Interviewer: How does a nanobody grip a largely helical surface where leucines and phenylalanines lie among serines, threonines and glutamines? It has to cover greasy side chains without stranding polar ones. That is the problem posed by this bacterial HTH araC/xylS-type domain-containing protein.

The target is: MKPQIICPDTSIALFVKAILVFESQTNDCVNLPFYADGYPGLLFQRCYGDFTIKPHDKKMSKIFLYGQTIKPISIDVKGPFQIIVFQFYPFVLRTFWGISPESINDDCYDLNTPSNTTFHQLTGTLSSFSTTENSIQLLTQSLLSFFDSKKNKLDFSIQRAILEIIESQGQIIIKEIAKREALNIRTFERRFLKETGISAKQFAKMVQFQAAFKQLNSKDFRKITEIVYENGFADQSHFIRVFKTFTGTTPASFNKK

The starting nanobody is: EVQLLESGGGEVQPGGSLRLSCAASGFTFSRSFLHWYRQAPGKQREWVSTILTGGLSLYAESVKGRFTISRDNAKNTLYLQMSSLRAEDTAVYYCARLNIFDDEDNVWGQGTLVTVKP

The two are predicted to dock like this:
Amino acid sequence: MKPQIICPDTSIALFVKAILVFESQTNDCVNLPFYADGYPGLLFQRCYGDFTIKPHDKKMSKIFLYGQTIKPISIDVKGPFQIIVFQFYPFVLRTFWGISPESINDDCYDLNTPSNTTFHQLTGTLSSFSTTENSIQLLTQSLLSFFDSKKNKLDFSIQRAILEIIESQGQIIIKEIAKREALNIRTFERRFLKETGISAKQFAKMVQFQAAFKQLNSKDFRKITEIVYENGFADQSHFIRVFKTFTGTTPASFNKK
Amino acid sequence: EVQLLESGGGEVQPGGSLRLSCAASGFTFSRSFLHWYRQAPGKQREWVSTILTGGLSLYAESVKGRFTISRDNAKNTLYLQMSSLRAEDTAVYYCARLNIFDDEDNVWGQGTLVTVKP
């Protein structure tokens, strides 16, 4: 199942890369694979039964934060369901929630806790937002208010670096980014890791993979070697290893779908 | 200093109408979404209605079609127009500014009592 992808409102677009919607009105059991992409996020769900994250078999509530997906994960869910994902840029969780990014890589932070009295008071509001559009509007306005209250805590050098790595499709020299930010490479890598939970080099590799994955998935190529060359991989064997690391399968097996 | 102050409560007969007001200060009212809650005697506080910044209004099923939430950004005032009142609508009504992601932004009014005589 592929999500509907929605552009975030311009008011939050500096922090939210995309909004993903997964919906089913049938009683089917579905496995939703989430390949490594380097973007943390917020997930809101209305599901009939339990909502379980594999391979850890972790049951999650109606709303939670998730860390950067470095390894493949999946979600088991039984319809009818509605799942709305706000995909964040990598700096968002530390800046706005104070969550150590290393502590949440491939993991989740449940917002439905006994200590979160606001969520319990808003349960009725969340339940009454039955349409996707209304749910997105409420969550967007809540995020906007929250982001506005804390945006002065941003590390702007690292924010610019993240955006530059994304814009280059991961094909940029990290040392040159550090130089443009007037930082020595050691200081840059330390601050990048602090802000995002992964090294700048690992993040660039994930972005490079995602560019290649998008090209493979859209079938915008004649030969696999075109994907390898166009996305800056050293050779086809290197690409296959990276692809398997992030997806758990080979490009050939994935492309047969 | 953030404040919300409700008014307009009182006694009313079944089938009657009341208009509640909530005067807001200390924050950018036009950029906030706002709620009405109520608490009946011996019950937990329950959600009544929400209005978003663009004017989209949402209602609890028990009040849908009878209550109308509105806002006047020029007066920094939130309203709840209540019609076709029933005994079960008897409660203290609160306005609130709540955020799922930041408990420190939360503000409640002191409440206004609405009594619907049996």

Designer: Every structure here, and every gain, loss or tie, is a computational estimate rather than a measurement. Numbering is sequential along each chain, and mutations are always in the binder.

Interviewer: What does G54R/F101L do?

Designer: Predicted binding is far weaker, with no reliable pose. G54 in CDR2 only grazes the target, but F101 in CDR3 nestles among target L42, W97, L111, L143 and F146. Leucine may underfill that hydrophobic pocket, though the bulky arginine could share the blame.

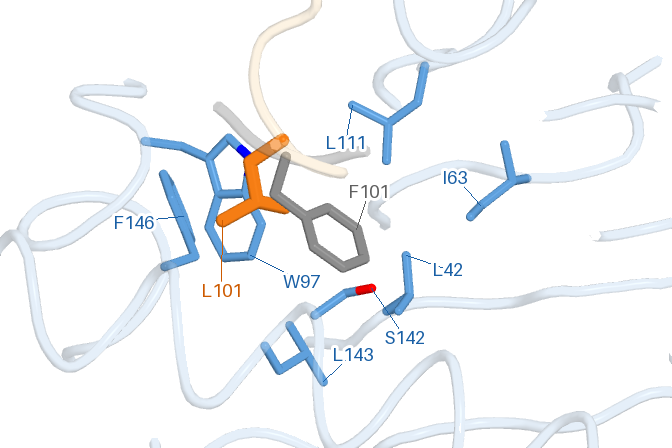
F101L laid onto the earlier pose near target W97, L143 and F146, with the old side chain gray, the new orange and target residues blue. In every panel, a dashed line is a polar contact in that particular model; the discussion ignores those that don't recur across predictions.

Interviewer: And I100F/D103E, both in CDR3?

Designer: That is expected to enhance affinity, and becomes the working design. I100 touches target L122, whereas F100 also covers T118 and Q121. E103 keeps aspartate's hydrogen bond to target T118 and adds bonds to its backbone and to T117. Extra reach plausibly helps at either position.

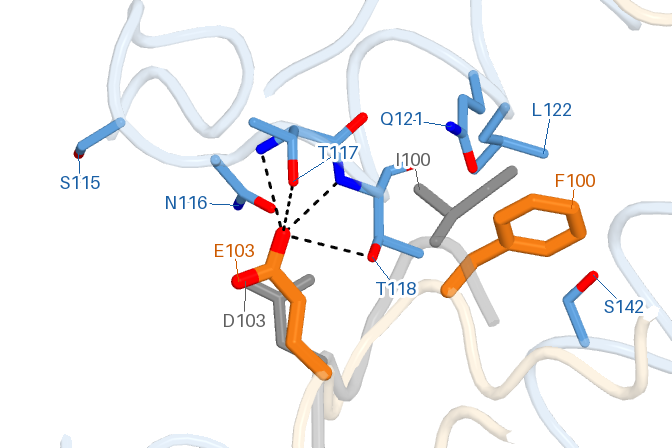
I100F/D103E beside target T117, T118, Q121 and L122.

Interviewer: What about F33I/L34M in CDR1?

Designer: Computed binding is about level, so the working design stays. I33 keeps target Q141 but gives up L138 and S142, suggesting the ring is dispensable. Neither residue at 34 makes lasting target contact.

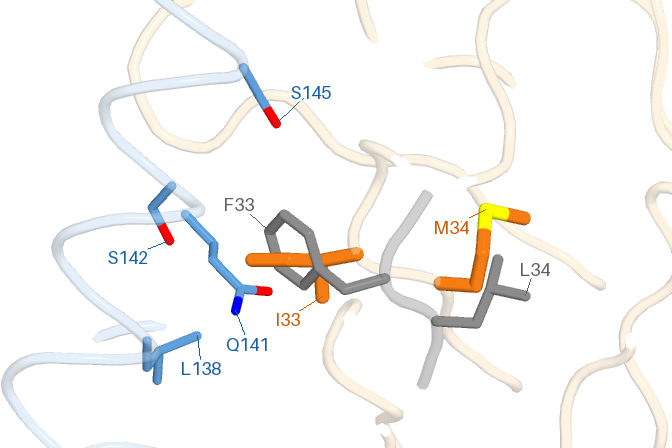
F33I/L34M with target L138, Q141 and S142.

Interviewer: How does L52H/F100L fare?

Designer: It is much less likely to bind, by the model, and has no trustworthy pose. In the working design, L52 in CDR2 rests against target Q137 and Q141. Greater polarity there, or losing the ring at 100, could be responsible.

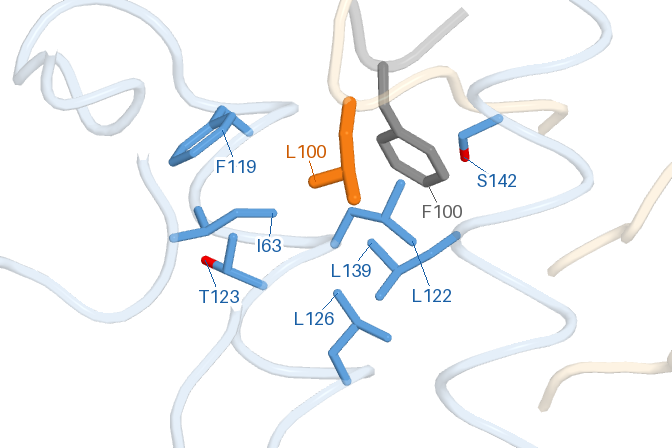
F100L with target F119, L122 and L126.

Interviewer: And N99F/N106L in CDR3?

Designer: Computed binding goes down sharply, leaving the pose uncertain. N99 only skims the target, while N106 hydrogen-bonds to target T118. Leucine's side chain cannot make that bond, and phenylalanine may crowd the loop.

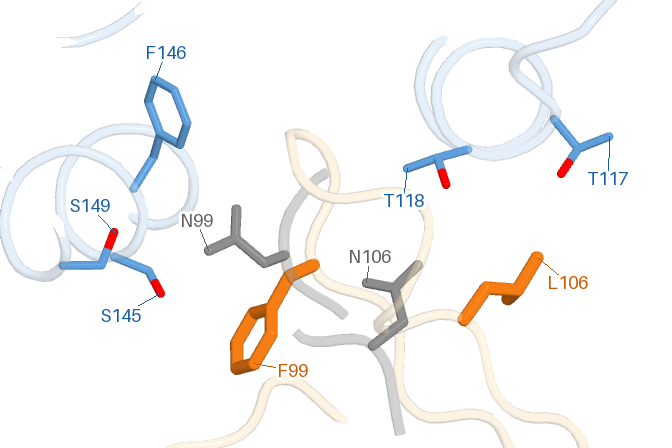
N99F/N106L near target T118, S145 and F146.

Interviewer: What happens with F101M/E103Q?

Designer: It is expected to reduce affinity greatly, and no dependable pose emerges. A flexible chain replaces the pocket-filling ring, and an amide replaces the carboxylate bonded to target T117 and T118. Either could be costly.

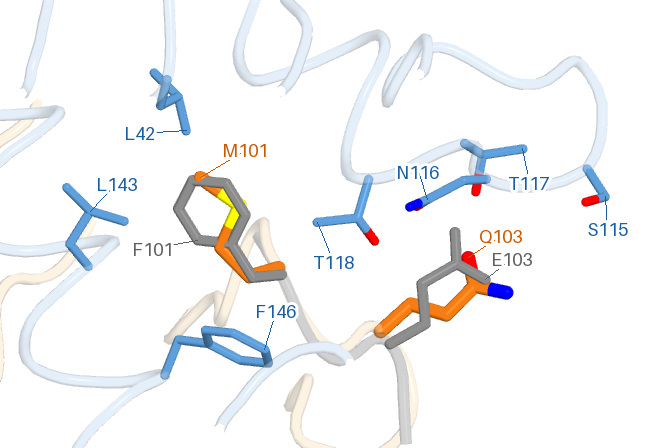
F101M/E103Q with target L42, T117, T118 and F146.

Interviewer: Take N99G/D102T, also in CDR3.

Designer: Predicted binding is much weaker, without a convincing pose. D102 lies against target F146 and forms a salt bridge with K150, which neutral threonine cannot do. Glycine may also loosen the loop.

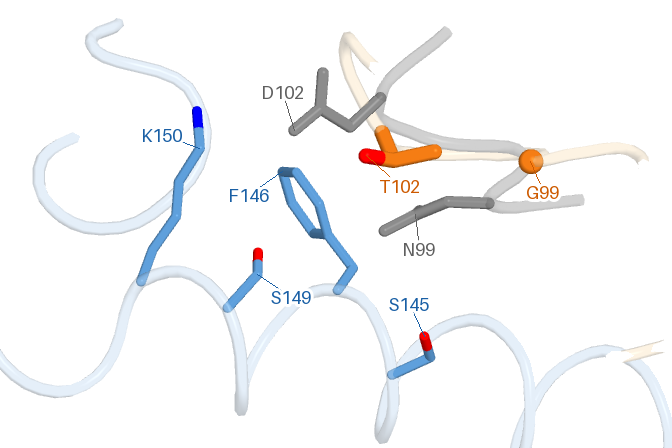
N99G/D102T near target F146, S149 and K150.

Interviewer: What about T53W/E103T?

Designer: Computed binding goes down. In CDR2, W53 keeps the backbone hydrogen bond to target Q141 and reaches L144, but loses threonine's side-chain bond. T103 merely brushes target N116. The added packing apparently cannot repay the lost hydrogen bonds.

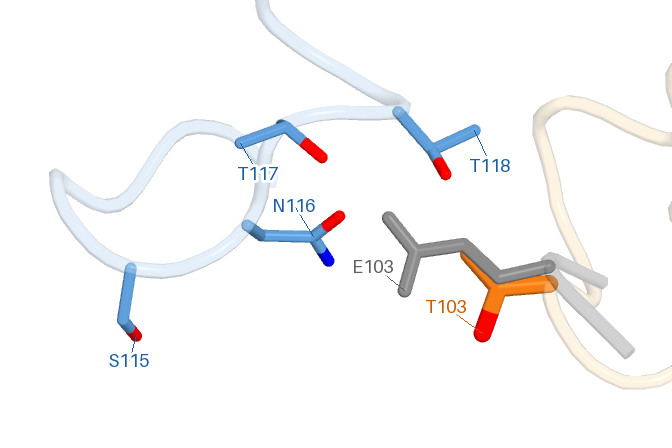
E103T beside target N116, T117 and T118.

Interviewer: And N99Y/F100V?

Designer: By the model, this candidate is far less likely to bind, and its placement is unresolved. Valine probably cannot span target T118, Q121 and L122 as the ring does, and tyrosine may be too large for position 99.

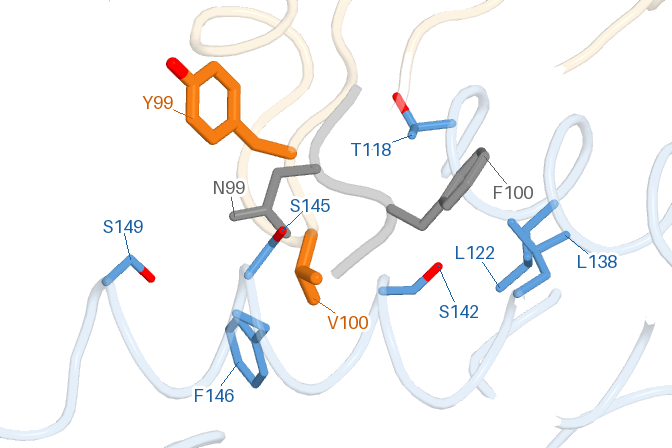
N99Y/F100V laid onto the earlier pose near target T118, L122 and F146.

Interviewer: How about N99Q/E103H?

Designer: Predicted binding is weaker. Q99, like asparagine, makes only glancing contact, while H103 loses the hydrogen bonds to target T117 and T118. That loss seems the likelier cause, although framework W47 also leaves target S128.

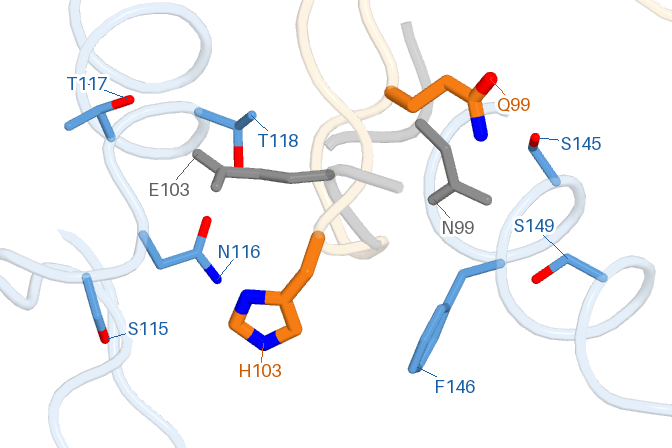
N99Q/E103H with target N116, T117, T118 and S145.

Interviewer: What does L52D/D105G give?

Designer: A large expected reduction in affinity. D52 scarcely reaches target Q137, and neighbouring binder T53 loses a hydrogen bond to target Q141. Charge probably suits this packing position poorly. In CDR3, G105 gives up a faint contact with target S149.

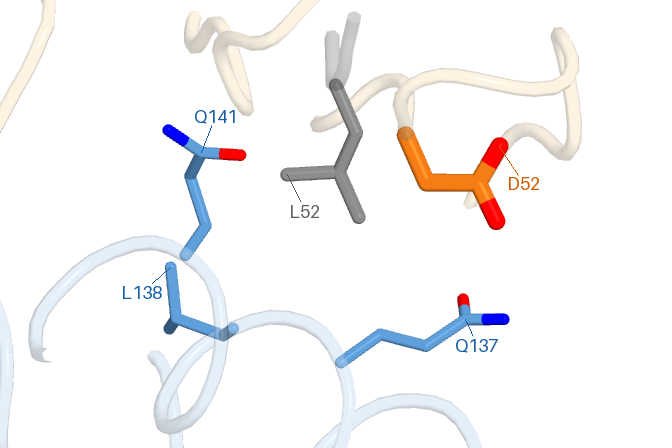
L52D beside target Q137, L138 and Q141.

Interviewer: And L52G/D102N?

Designer: Computed binding goes down steeply. Glycine removes leucine's packing, and binder T53 again loses a bond to target Q141. N102 also forfeits the salt bridge to target K150, so both loops may contribute.

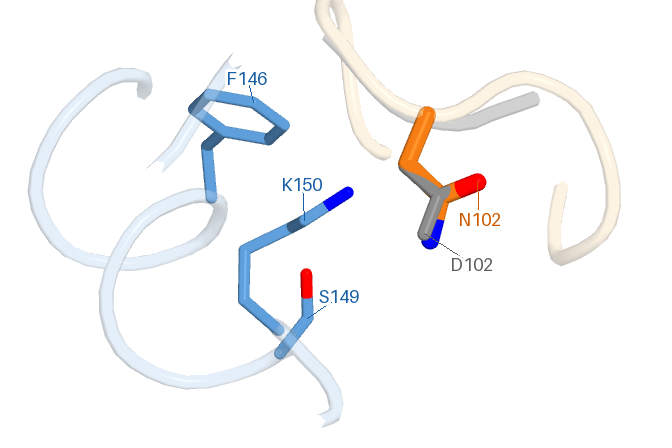
D102N near target F146, S149 and K150.

Interviewer: What of F33Y/L52Y?

Designer: Predicted binding is far weaker, and the pose is unclear. Both original side chains lean on target Q141, so two larger, hydroxyl-bearing replacements may crowd the same stretch of helix.

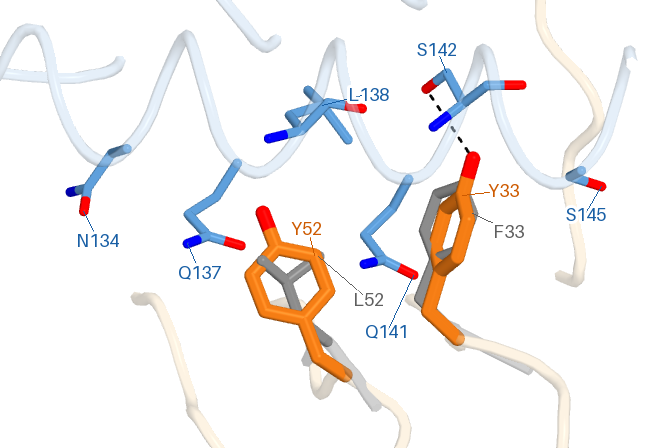
F33Y/L52Y with target Q137, L138, Q141 and S142.

Interviewer: And Y59N/F100T?

Designer: That is expected to reduce affinity substantially. T100 touches target F119 and L122 but leaves T118 and Q121, consistent with a need for bulk. In CDR2, N59 loses only a light contact with target S128, though it may matter too.

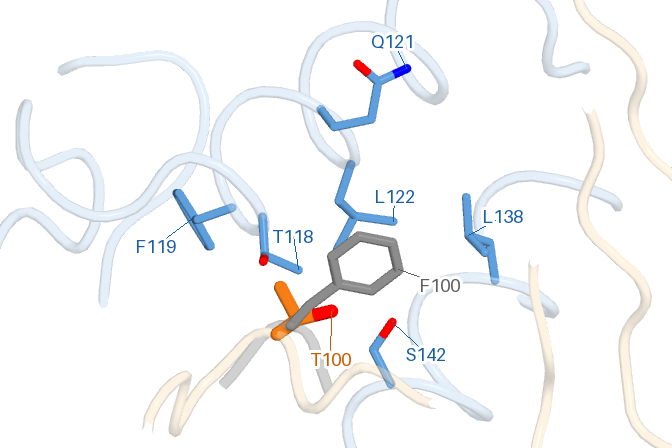
F100T among target T118, F119, Q121 and L122.

Interviewer: How does L56E/E103Q do?

Designer: It is less likely to bind, by the model, and the pose shifts. In CDR2, E56 largely loses leucine's packing against target Q137. Q103 rests on target N116 without bonding to T117 or T118, hinting that glutamate offers more than length.

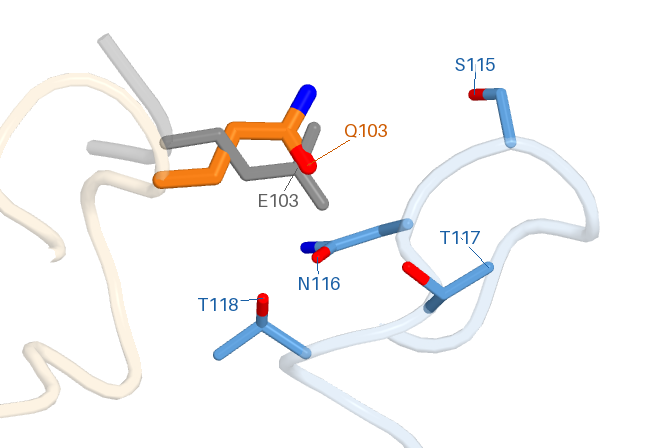
E103Q beside target N116, T117 and T118.

Interviewer: What about F33I/L58G?

Designer: Predicted binding is stronger, and this becomes the working design. I33 again keeps only target Q141. In CDR2, G58 surrenders leucine's packing on target F129 and N134, while binder T50 and L52 now meet F129. Since F33I appears in an earlier neutral pair, I suspect that trimming 58 lets the loop settle closer, but neither mutation is tested alone.

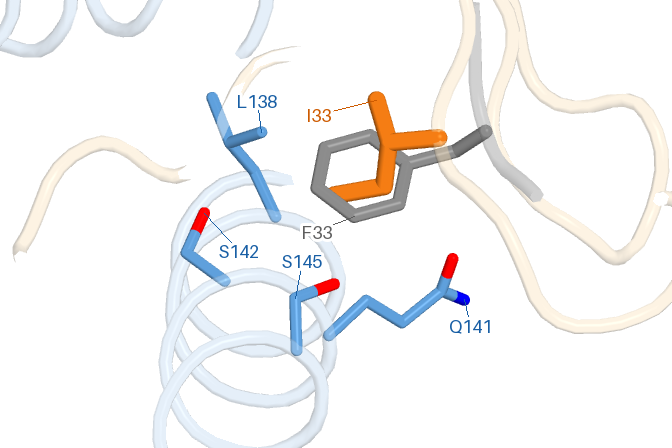
F33I with target L138, Q141 and S142.

Interviewer: And I33F/L52V?

Designer: Computed binding goes down. F33 regains target L138 and S142, but V52 only brushes F129, Q137 and L138, and binder T53 loses its backbone bond to target Q141. Valine seems too short.

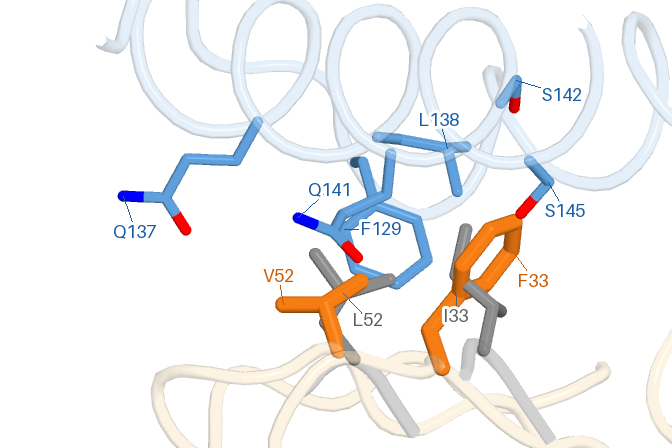
I33F/L52V near target F129, Q137, L138 and Q141.

Interviewer: Which candidate is best overall?

Designer: The one carrying F33I/L58G/I100F/D103E, with a confidently modelled interface and far stronger predicted binding than the start.

Its sequence is: EVQLLESGGGEVQPGGSLRLSCAASGFTFSRSILHWYRQAPGKQREWVSTILTGGLSGYAESVKGRFTISRDNAKNTLYLQMSSLRAEDTAVYYCARLNFFDEEDNVWGQGTLVTVKP

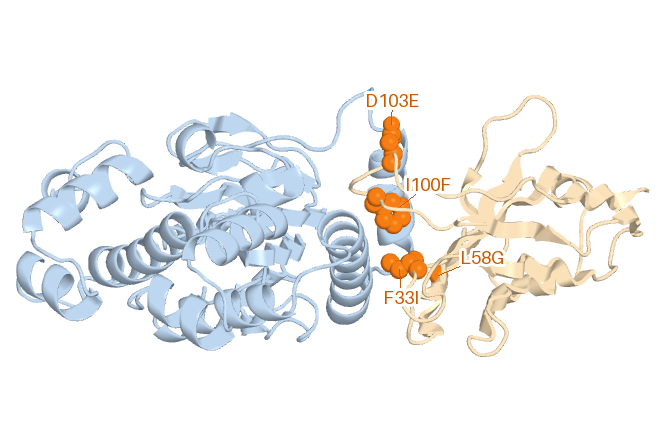
The final complex, target pale blue and binder pale orange, with side chains that differ from the start as orange spheres.

Interviewer: So what does this target want from a binder?

Designer: The mutations come in pairs, so individual preferences are inferences. In CDR3, the predictions favor phenylalanine at 101 for the hydrophobic pocket, another at 100 across target T118, Q121 and L122, and glutamate at 103 within reach of target T117 and T118. In CDR2, they favor leucine at 52 for packing and threonine at 53 for hydrogen bonds to target Q141, with glycine at 58 accompanied by isoleucine at 33 in CDR1.

They also favor keeping binder L56, N99, D102 and N106. What they discourage is shrinking either CDR3 ring, removing the carboxylates at 102 and 103, and making position 52 smaller, charged or aromatic.